# Fitting a minibinder to a Pleosporales malate dehydrogenase

The binder covers a surface of malate dehydrogenase from Pleosporales made mostly of β-strands, with a few adjoining loops. Hydrophobic side chains lie there among polar groups that can form hydrogen bonds. The 65-residue minibinder meets this surface with two helices and nearby loops.

Target sequence: MRTSIFFTAIALIPFAMSAPSRRPSFYPRQNCENGTADTTTPDEPTESTTPLCDLSGVQQPHSSLPPPTADMSLVLVALGQGTQNYTCSNATAIPSSIGAVAQLFNASCELSSNPTAGTASLGSIEETASIGAHFFLDNTTPDFDILGLGNTVAKKIDDVPAPDDATKNVKWLRLEAQTGSSSDVKMVYRLNTVGGMAPASCAGMAPGEVVTVEYEAQYWIYT

Starting binder: MPLYSEKISFTALKQAVGLRRRGGFNSSSFRAWMEFLLAEWESYDRDGLTDEQREVVREAKRYLR

Computed backbone of the complex, before any changes:
């Protein structure tokens, strides 16, 4: 039984701490030097220099997912590029999802300019700097770690088949932020999915084999 | 009992290292996740490492310093 003491608790405990203390910097304001300098004047954020991309007019693509509630604000659309992962217990099993791993890129300005932009048209954004990572803490617990927003631990509360090519494109999801998150995110939708569906069967797979399938998606993030 | 099988732990660890390498992303939550994956995978007995396993473990340890 020694090996069964691998302490799932280890993974849980360190997650809750060490919020990044990355503070936005500020340009000097009215210059009051030496503690009497009025550094509290409303200064422009020194590296909050990302051009404001106005998402207020941006609507989700139509689907049967419950829409965001009126108290939620769309603050980011992220392009996710990575893999959906599956395990095959044996060759006669159905592939079982063990989650996604993806880089996240800021697609807010593209969606602000073209609210109906499909994921395939966003490929140039993958040349920009990544704003975060999407991974799973276990087989069923998605995590979104995003610069400027913080870490969001989520739970799937709704899904629908992708409207196009549902045998190839992973489902659209509604994900609710859970306790243990460091962000103010309330809801994350996975929309406009491309690829990621498992093969139809585990035929030809060795026991315990992992199958990795490339995907892209838009993550619509609400606070 | 470990959360993941040996094959799942290694696949996840390789993907975590890949995210760090490509994006440079290094939050405390991401580091905790990579550390967990490395520890879980190293808990399995094995007769040495493949070249791929050796490289992934070396990179993970470098990123966790």
């Amino acid at each position: 039984m020694r090996t069964s003491i691998f302490f799932t608790a280890i993974a849980l405990i360190p997650f809750a701490m060490s919020a990044p203390s990355r503070r936005p910097s500020f340009y000097p304001r009215q210059n009051c030097e030496n503690g009497t300098a009025d550094t509290t004047t409303p200064d422009e954020p020194t590296e909050s220099t990302t051009p404001l991309c106005d998402l207020s007019g941006v609507q989700q693509p139509h689907s049967s997912l419950p829409p965001p509630t009126a108290d939620m604000s769309l603050v980011l659309v992220a392009l996710g590029q990575g893999t959906q992962n599956y395990t095959c217990s044996n060759a006669t099993a159905i592939p079982s999802s063990i989650g996604a791993v993806a880089q996240l890129f800021n697609a807010s300005c593209e969606l602000s300019s073209n609210p109906t932009a499909g994921t395939a048209s966003l490929g140039s954004i993958e040349e920009t700097a990544s704003i975060g990572a999407h991974f799973f803490l276990d087989n069923t617990t998605p995590d979104f770690d995003i610069l400027g927003l913080g870490n969001t631990v989520a739970k799937k509360i709704d899904d629908v088949p992708a409207p196009d090519d549902a045998t190839k494109n992973v489902k659209w999801l509604r994900l609710e932020a859970q306790t243990g998150s460091s962000s103010d995110v309330k809801m994350v939708y996975r929309l406009n999915t491309v690829g990621g569906m498992a093969p139809a069967s585990c035929a030809g797979m060795a026991p315990g084999e992992v199958v990795t399938v490339e995907y892209e998606a838009q993550y619509w993030i609400y606070t | 009992m470990p959360l993941y099988s040996e094959k799942i732990s290694f696949t996840a660890l390789k993907q975590a290292v890949g995210l760090r390498r490509r994006g440079g992303f290094n939050s405390s939550s991401f580091r905790a996740w990579m550390e967990f994956l490395l520890a879980e995978w190293e808990s399995y007995d094995r007769d040495g490492l493949t070249d791929e396993q050796r490289e992934v473990v070396r990179e993970a340890k470098r990123y966790l310093r």

Every structure and every effect on binding described here comes from computation, not from experiment. Each step is compared with the parent sequence, meaning the best design up to that point.

## Step 1: Ile8→Glu

Q: What happens when Ile8→Glu puts a charge in the binder's first helix?

A: Predicted affinity increases, and the substitution is kept. Ile8 rests against target Ile98. Glutamate preserves that contact and adds a hydrogen bond to target Thr87, which plausibly explains the gain. The binder also shifts, and its Tyr4 stops packing against target Asp138.

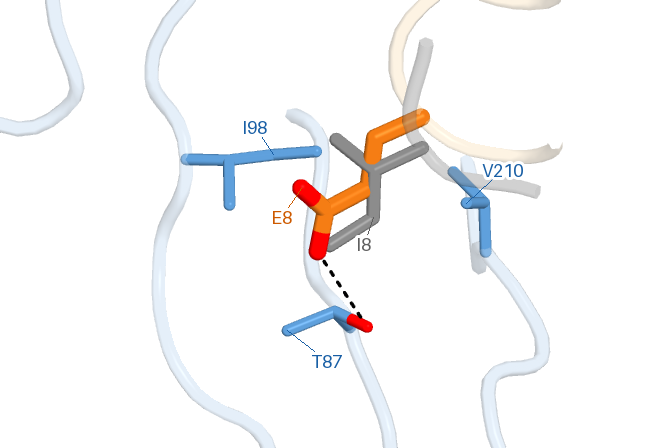
Ile8→Glu beside target Thr87 and Ile98, with the old side chain gray, the new one orange and target residues blue. These views use one predicted model apiece and draw its polar contacts as dashes; the text follows the consensus of the predictions, so the two can differ.

## Step 2: Ser29→Thr/Phe30→Asn

Q: How does Ser29→Thr/Phe30→Asn, in the second helix, affect binding?

A: The result is a large predicted loss, so the parent sequence stands. Ser29 originally touches target Asn151, and Phe30 touches target Ala133, but the variant cannot be placed reliably. Removing an aromatic ring from a nonpolar contact may be costly, although the two substitutions are not tested separately.

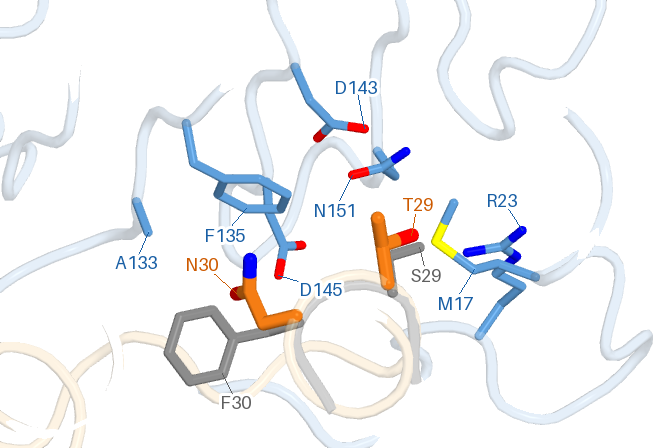
Ser29→Thr/Phe30→Asn laid onto the earlier pose, near target Ala133, Phe135 and Asn151.

## Step 3: Gln15→Asn

Q: What follows from shortening a first-helix side chain by one carbon with Gln15→Asn?

A: Predicted affinity decreases sharply, and glutamine stays. Gln15 hydrogen-bonds to target Thr83 and Asn85 while lying against target Val101. Asparagine has the same amide but may be too short to reach these strand residues. The variant gives no dependable pose in which to check this.

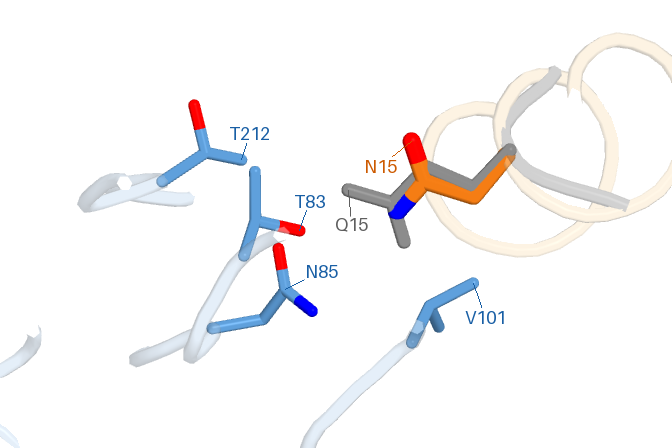
Gln15→Asn laid onto the earlier pose, near target Thr83, Asn85 and Val101.

## Step 4: Leu19→Phe

Q: How does an aromatic ring farther along that helix, Leu19→Phe, fare?

A: It brings a predicted loss and is dropped. Both side chains contact target Val101, Ala102 and Gln103, and the binder's backbone bond to Gln103 survives. However, the pose moves: binder Ser29 leaves target Asn151, while binder Phe25 reaches target Ile131. The bulkier ring may force a poorer overall fit.

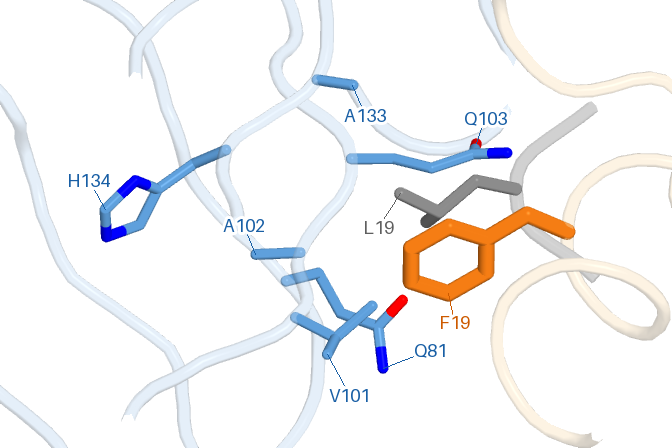
Leu19→Phe with target Val101, Ala102 and Gln103.

## Step 5: Ala12→Leu

Q: What does enlarging a small first-helix residue with Ala12→Leu do?

A: There is a predicted gain, and Leu12 joins the parent sequence. Alanine makes no consistent contact, whereas leucine reaches target Ile98, probably burying more hydrophobic surface. As the pose adjusts, binder Phe25 trades target Ala133 for Ile146.

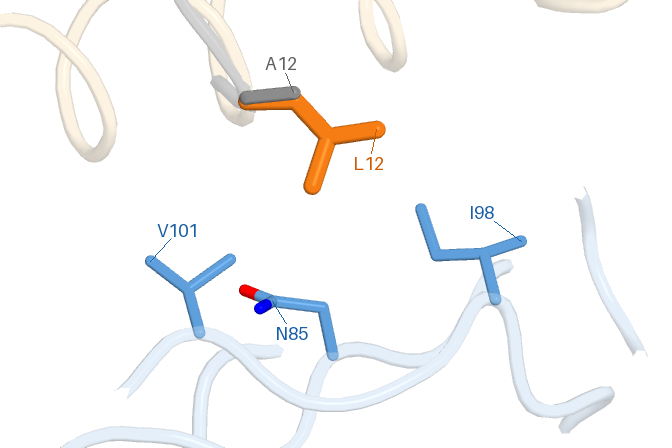
Ala12→Leu with target Asn85, Ile98 and Val101.

## Step 6: Leu3→Ile

Q: Does Leu3→Ile, in the binder's opening loop, make a difference?

A: Predicted affinity is essentially unchanged, so leucine remains. Either isomer leans on target Asp138, suggesting that this contact is insensitive to where the side chain branches.

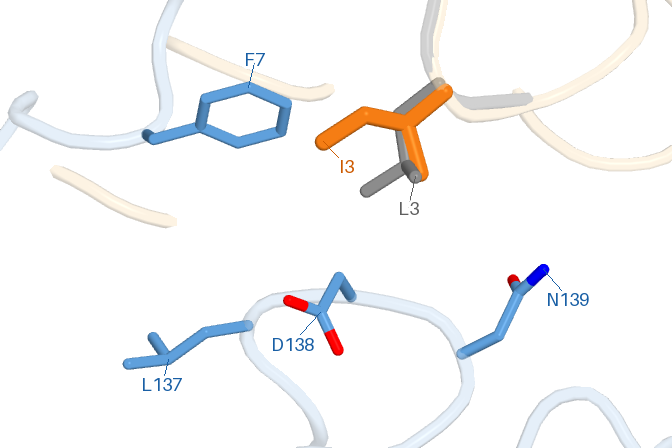
Leu3→Ile near target Leu137 and Asp138, with the old binder laid onto the new pose.

## Step 7: Lys7→Asn

Q: What is the effect of removing a first-helix charge with Lys7→Asn?

A: Predicted binding holds level, and the substitution is not adopted. Lysine hydrogen-bonds to the backbone of target Pro207. In a shifted pose, asparagine bonds to the backbone of neighbouring Gly208, apparently an even exchange.

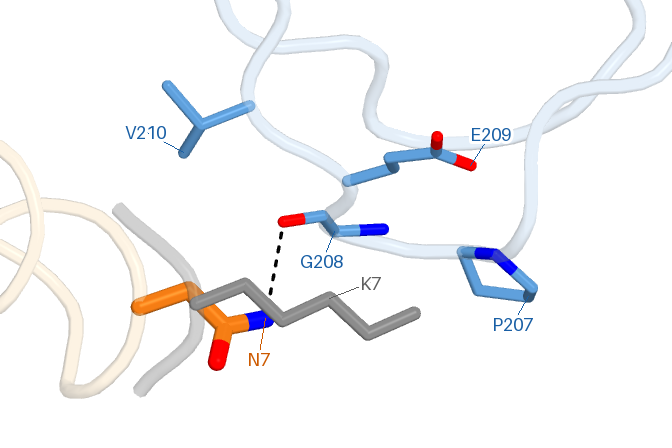
Lys7→Asn with target Pro207 and Gly208.

## Step 8: Ser27→Arg

Q: How does Ser27→Arg, in the loop between the helices, compare?

A: It gives neither a clear predicted gain nor a loss, and serine stays. The hydrogen bond from Ser27 to target Asp145 gives way to a glancing contact. The binder moves, with its Ser29 gaining a bond to target Asn151 and its Arg22 losing one to target Gln81. These and other rearrangements may cancel out.

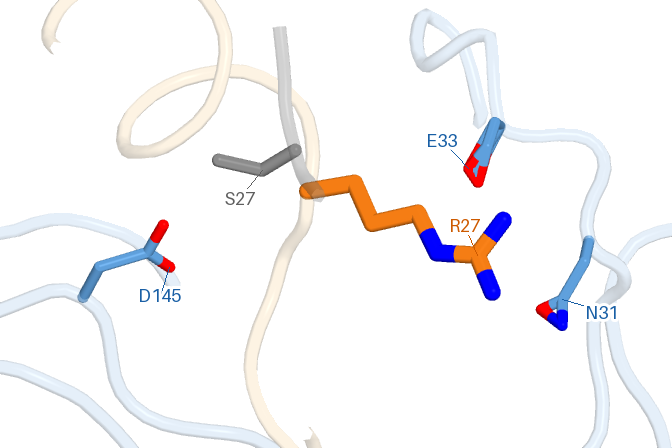
Ser27→Arg with target Asn31, Glu33 and Asp145.

## Step 9: Gln15→Glu

Q: What happens when Gln15→Glu replaces an amide with an acid of similar length?

A: Predicted affinity decreases, so Gln15 is retained. Its bonds to target Thr83 and Asn85 and its contact with Val101 vanish, and glutamate bonds to target Ser182 in an altered pose. A carboxylate cannot donate hydrogen bonds as an amide does. Together with the asparagine result, this suggests that the site needs both the reach and the chemistry of glutamine.

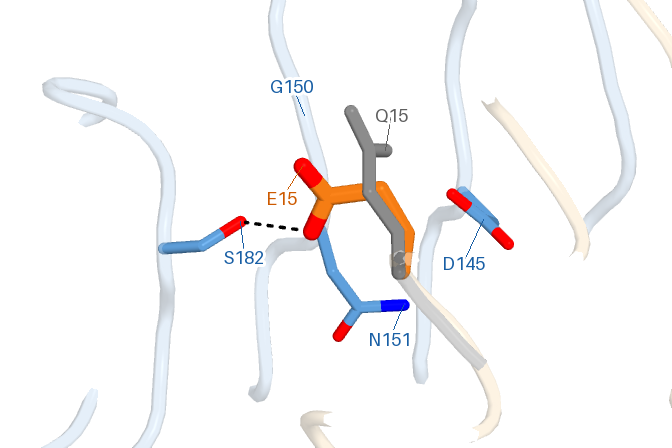
Gln15→Glu near target Asn151 and Ser182, with the old binder laid onto the new pose.

## Step 10: Glu6→Ser

Q: What does Glu6→Ser, early in the first helix, change?

A: Predicted affinity stays about the same, and the parent sequence is kept. Neither residue touches the target consistently, which probably explains why size and charge matter little here.

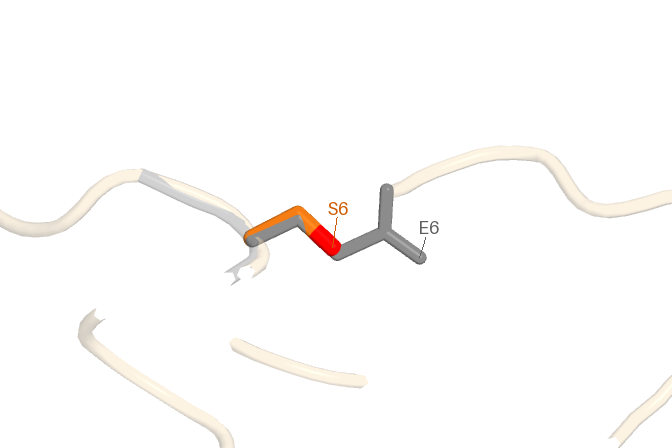
Glu6→Ser, with no target residue close enough to be drawn.

## Step 11: Leu19→Tyr/Trp33→Tyr

Q: How does placing a tyrosine in each helix, Leu19→Tyr/Trp33→Tyr, turn out?

A: The pair produces a predicted loss and is set aside. In the shifted pose, Tyr19 keeps target Ala102 and Gln103 but loses Val101 and the backbone bond to Gln103. Tyr33 still meets target Phe135, but lacks tryptophan's contact with Val101 and its bond to the Phe136 backbone. Either substitution could contribute.

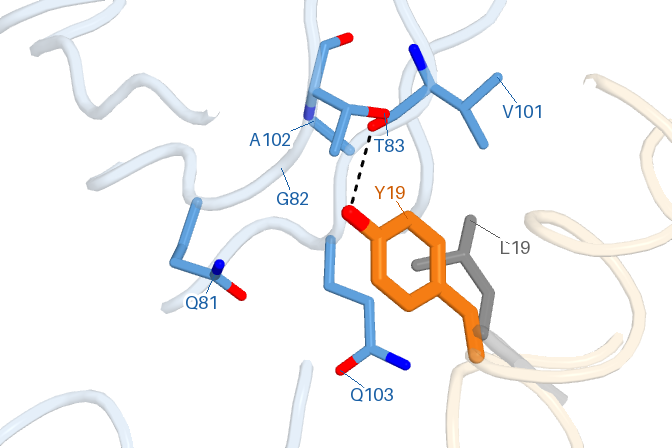
Leu19→Tyr near target Val101, Ala102 and Gln103, with the old binder laid onto the new pose.

## Step 12: Trp33→Phe

Q: What does Trp33→Phe do as a single change in the second helix?

A: It lowers predicted affinity, and tryptophan stays. Phenylalanine still covers target Val101 and Phe135, but has no ring NH to bond with the backbone of target Phe136. Binder Phe30 also loses its backbone bond to target Asp145. The site seems to favor a large ring that can donate a hydrogen bond.

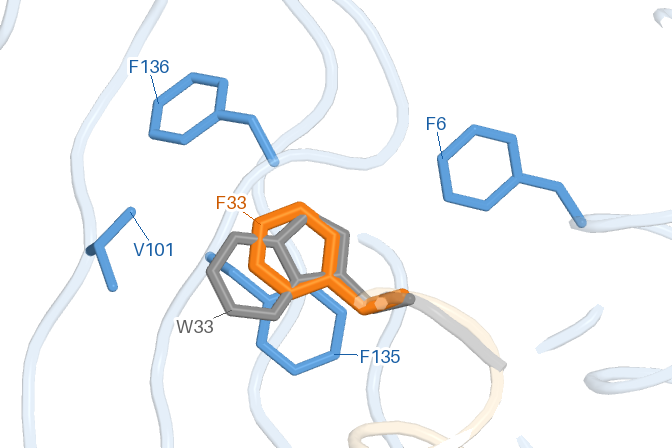
Trp33→Phe near target Val101, Phe135 and Phe136, with the old binder laid onto the new pose.

## Step 13: Phe25→Ser

Q: What follows when Phe25→Ser makes a connecting-loop residue small and polar?

A: Little changes in predicted binding, and Phe25 remains. Its ring lies across target Gly132, Asp145, Ile146 and Leu147, whereas serine hydrogen-bonds to Asp145 as the binder repositions. That bond may compensate in part, but the contacts do not fully explain why so much packing is dispensable.

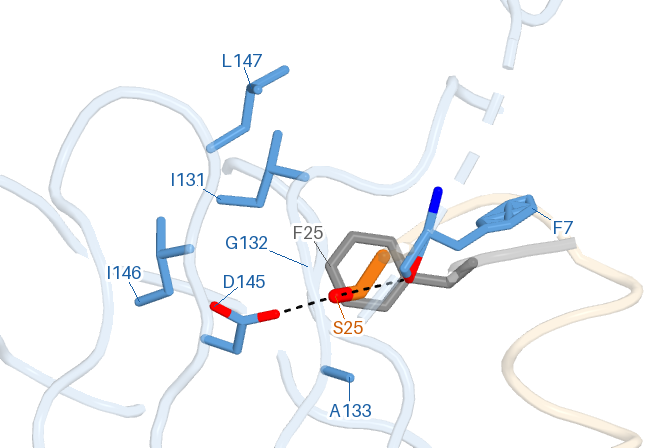
Phe25→Ser with target Gly132, Asp145, Ile146 and Leu147.

## Step 14: Gly23→Ser/Ser27→Gly

Q: What results from Gly23→Ser/Ser27→Gly, at the end of the first helix and in the following loop?

A: Predicted affinity increases, and both substitutions are carried forward. Gly23 only grazes target Gln103 and Ser130, while Ser23 settles against Gln103. Gly27 gives up serine's bond to target Asp145.

Elsewhere, binder Gln15 gains a bond to target Thr212, and binder Arg22 switches its bond from target Gln81 to Gln103. Binder Leu19 trades target Val101 for Ala133 and loses its backbone bond to Gln103. A better fit around Gln103 or a more flexible loop could be responsible, but neither substitution can be credited alone.

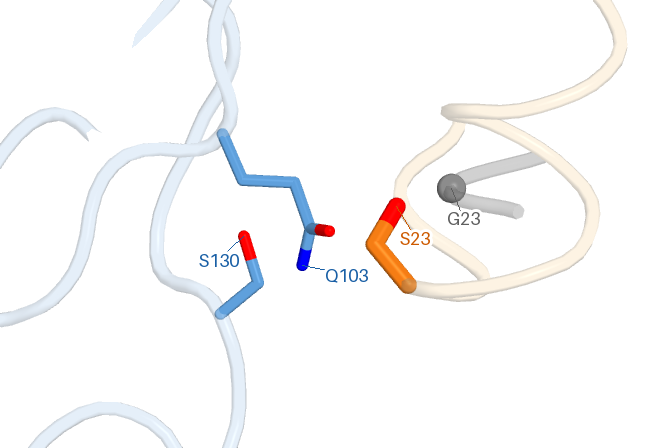
Gly23→Ser with target Gln103 and Ser130.

## Step 15: Ser29→Ala

Q: How does removing a second-helix hydroxyl with Ser29→Ala affect the design?

A: The predicted effect is negligible, and serine is kept. Alanine preserves the contacts with target Asp145 and Asn151, including the backbone bond to Asp145. Only the hydrogen bond to Asn151 disappears, so it appears to add little.

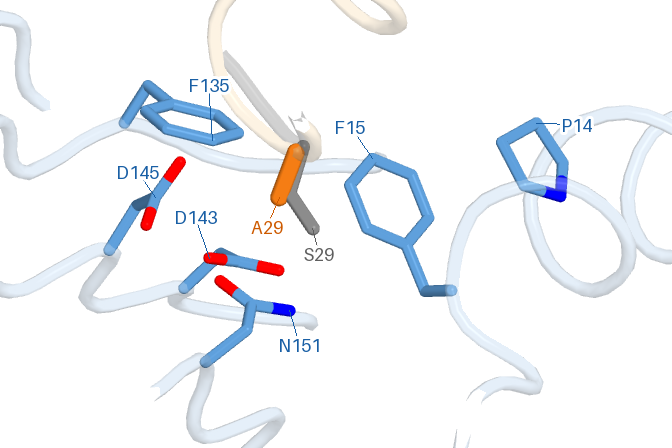
Ser29→Ala with target Asp145 and Asn151.

## Step 16: Leu19→Tyr/Phe30→Asp

Q: What happens with Leu19→Tyr/Phe30→Asp, which alters both helices?

A: A large predicted loss follows, and neither substitution is adopted. Leu19 sits against target Ala102, Gln103 and Ala133, but Tyr19 finds no lasting partner. Asp30 keeps the backbone bond to target Asp145 while losing the ring's contacts with target Ala133 and Phe135. The pose shifts, breaking hydrogen bonds made by binder Lys7, Glu8 and Arg22. Lost hydrophobic packing and an acid placed near Asp145 are plausible causes, though the pair does not separate them.

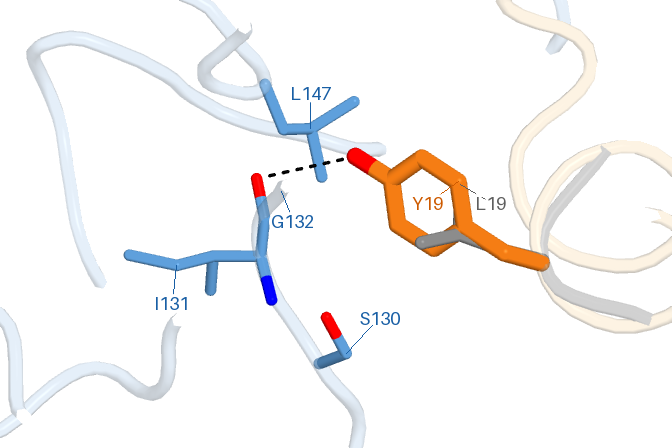
Leu19→Tyr near target Ser130, Ile131 and Gly132, with the old binder laid onto the new pose.

## The resulting design

The best design carries Ile8→Glu/Ala12→Leu/Gly23→Ser/Ser27→Gly. It shows a large predicted gain over the start, and its interface is modelled with confidence.

Final binder: MPLYSEKESFTLLKQAVGLRRRSGFNGSSFRAWMEFLLAEWESYDRDGLTDEQREVVREAKRYLR

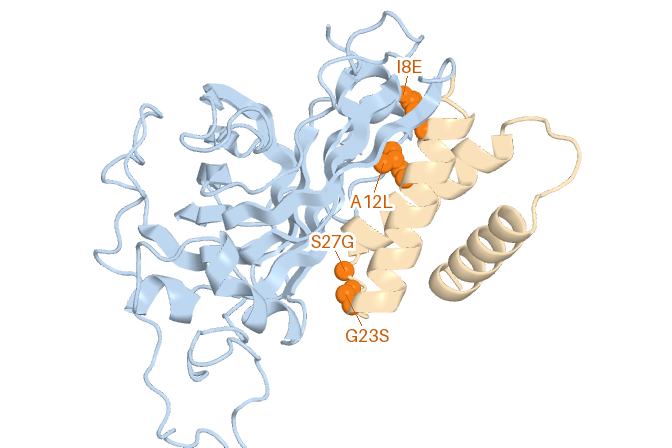
The whole final complex, with the target pale blue, the binder pale orange and side chains that differ from the start as orange spheres.

## What this target wants from a binder

Along the first helix, the predictions favor a mix of hydrogen bonding and aliphatic packing. Binder position 15 does best as glutamine, whose amide reaches target Thr83, Asn85 and Thr212. Glutamate at 8 bonds to target Thr87 and joins leucine at 12 in covering target Ile98. Leucine suits position 19, beside target Ala102 and Gln103. Serine at 23 and glycine at 27 are favored as a pair.

On the second helix, the predictions favor aromatic residues over target Phe135. Tryptophan at 33 supplies both packing and a bond to the target backbone. Phenylalanine at 30 also seems important, although the evidence comes only from paired substitutions.

The changes to avoid, on these predictions, are a shorter or acidic residue at 15, an aromatic ring at 19, a smaller ring at 33 and probably a polar residue at 30. Binder positions 3, 6, 7, 25, 27 and 29 each tolerate the single substitution tried, so a contact in the model does not always mean that the side chain is needed.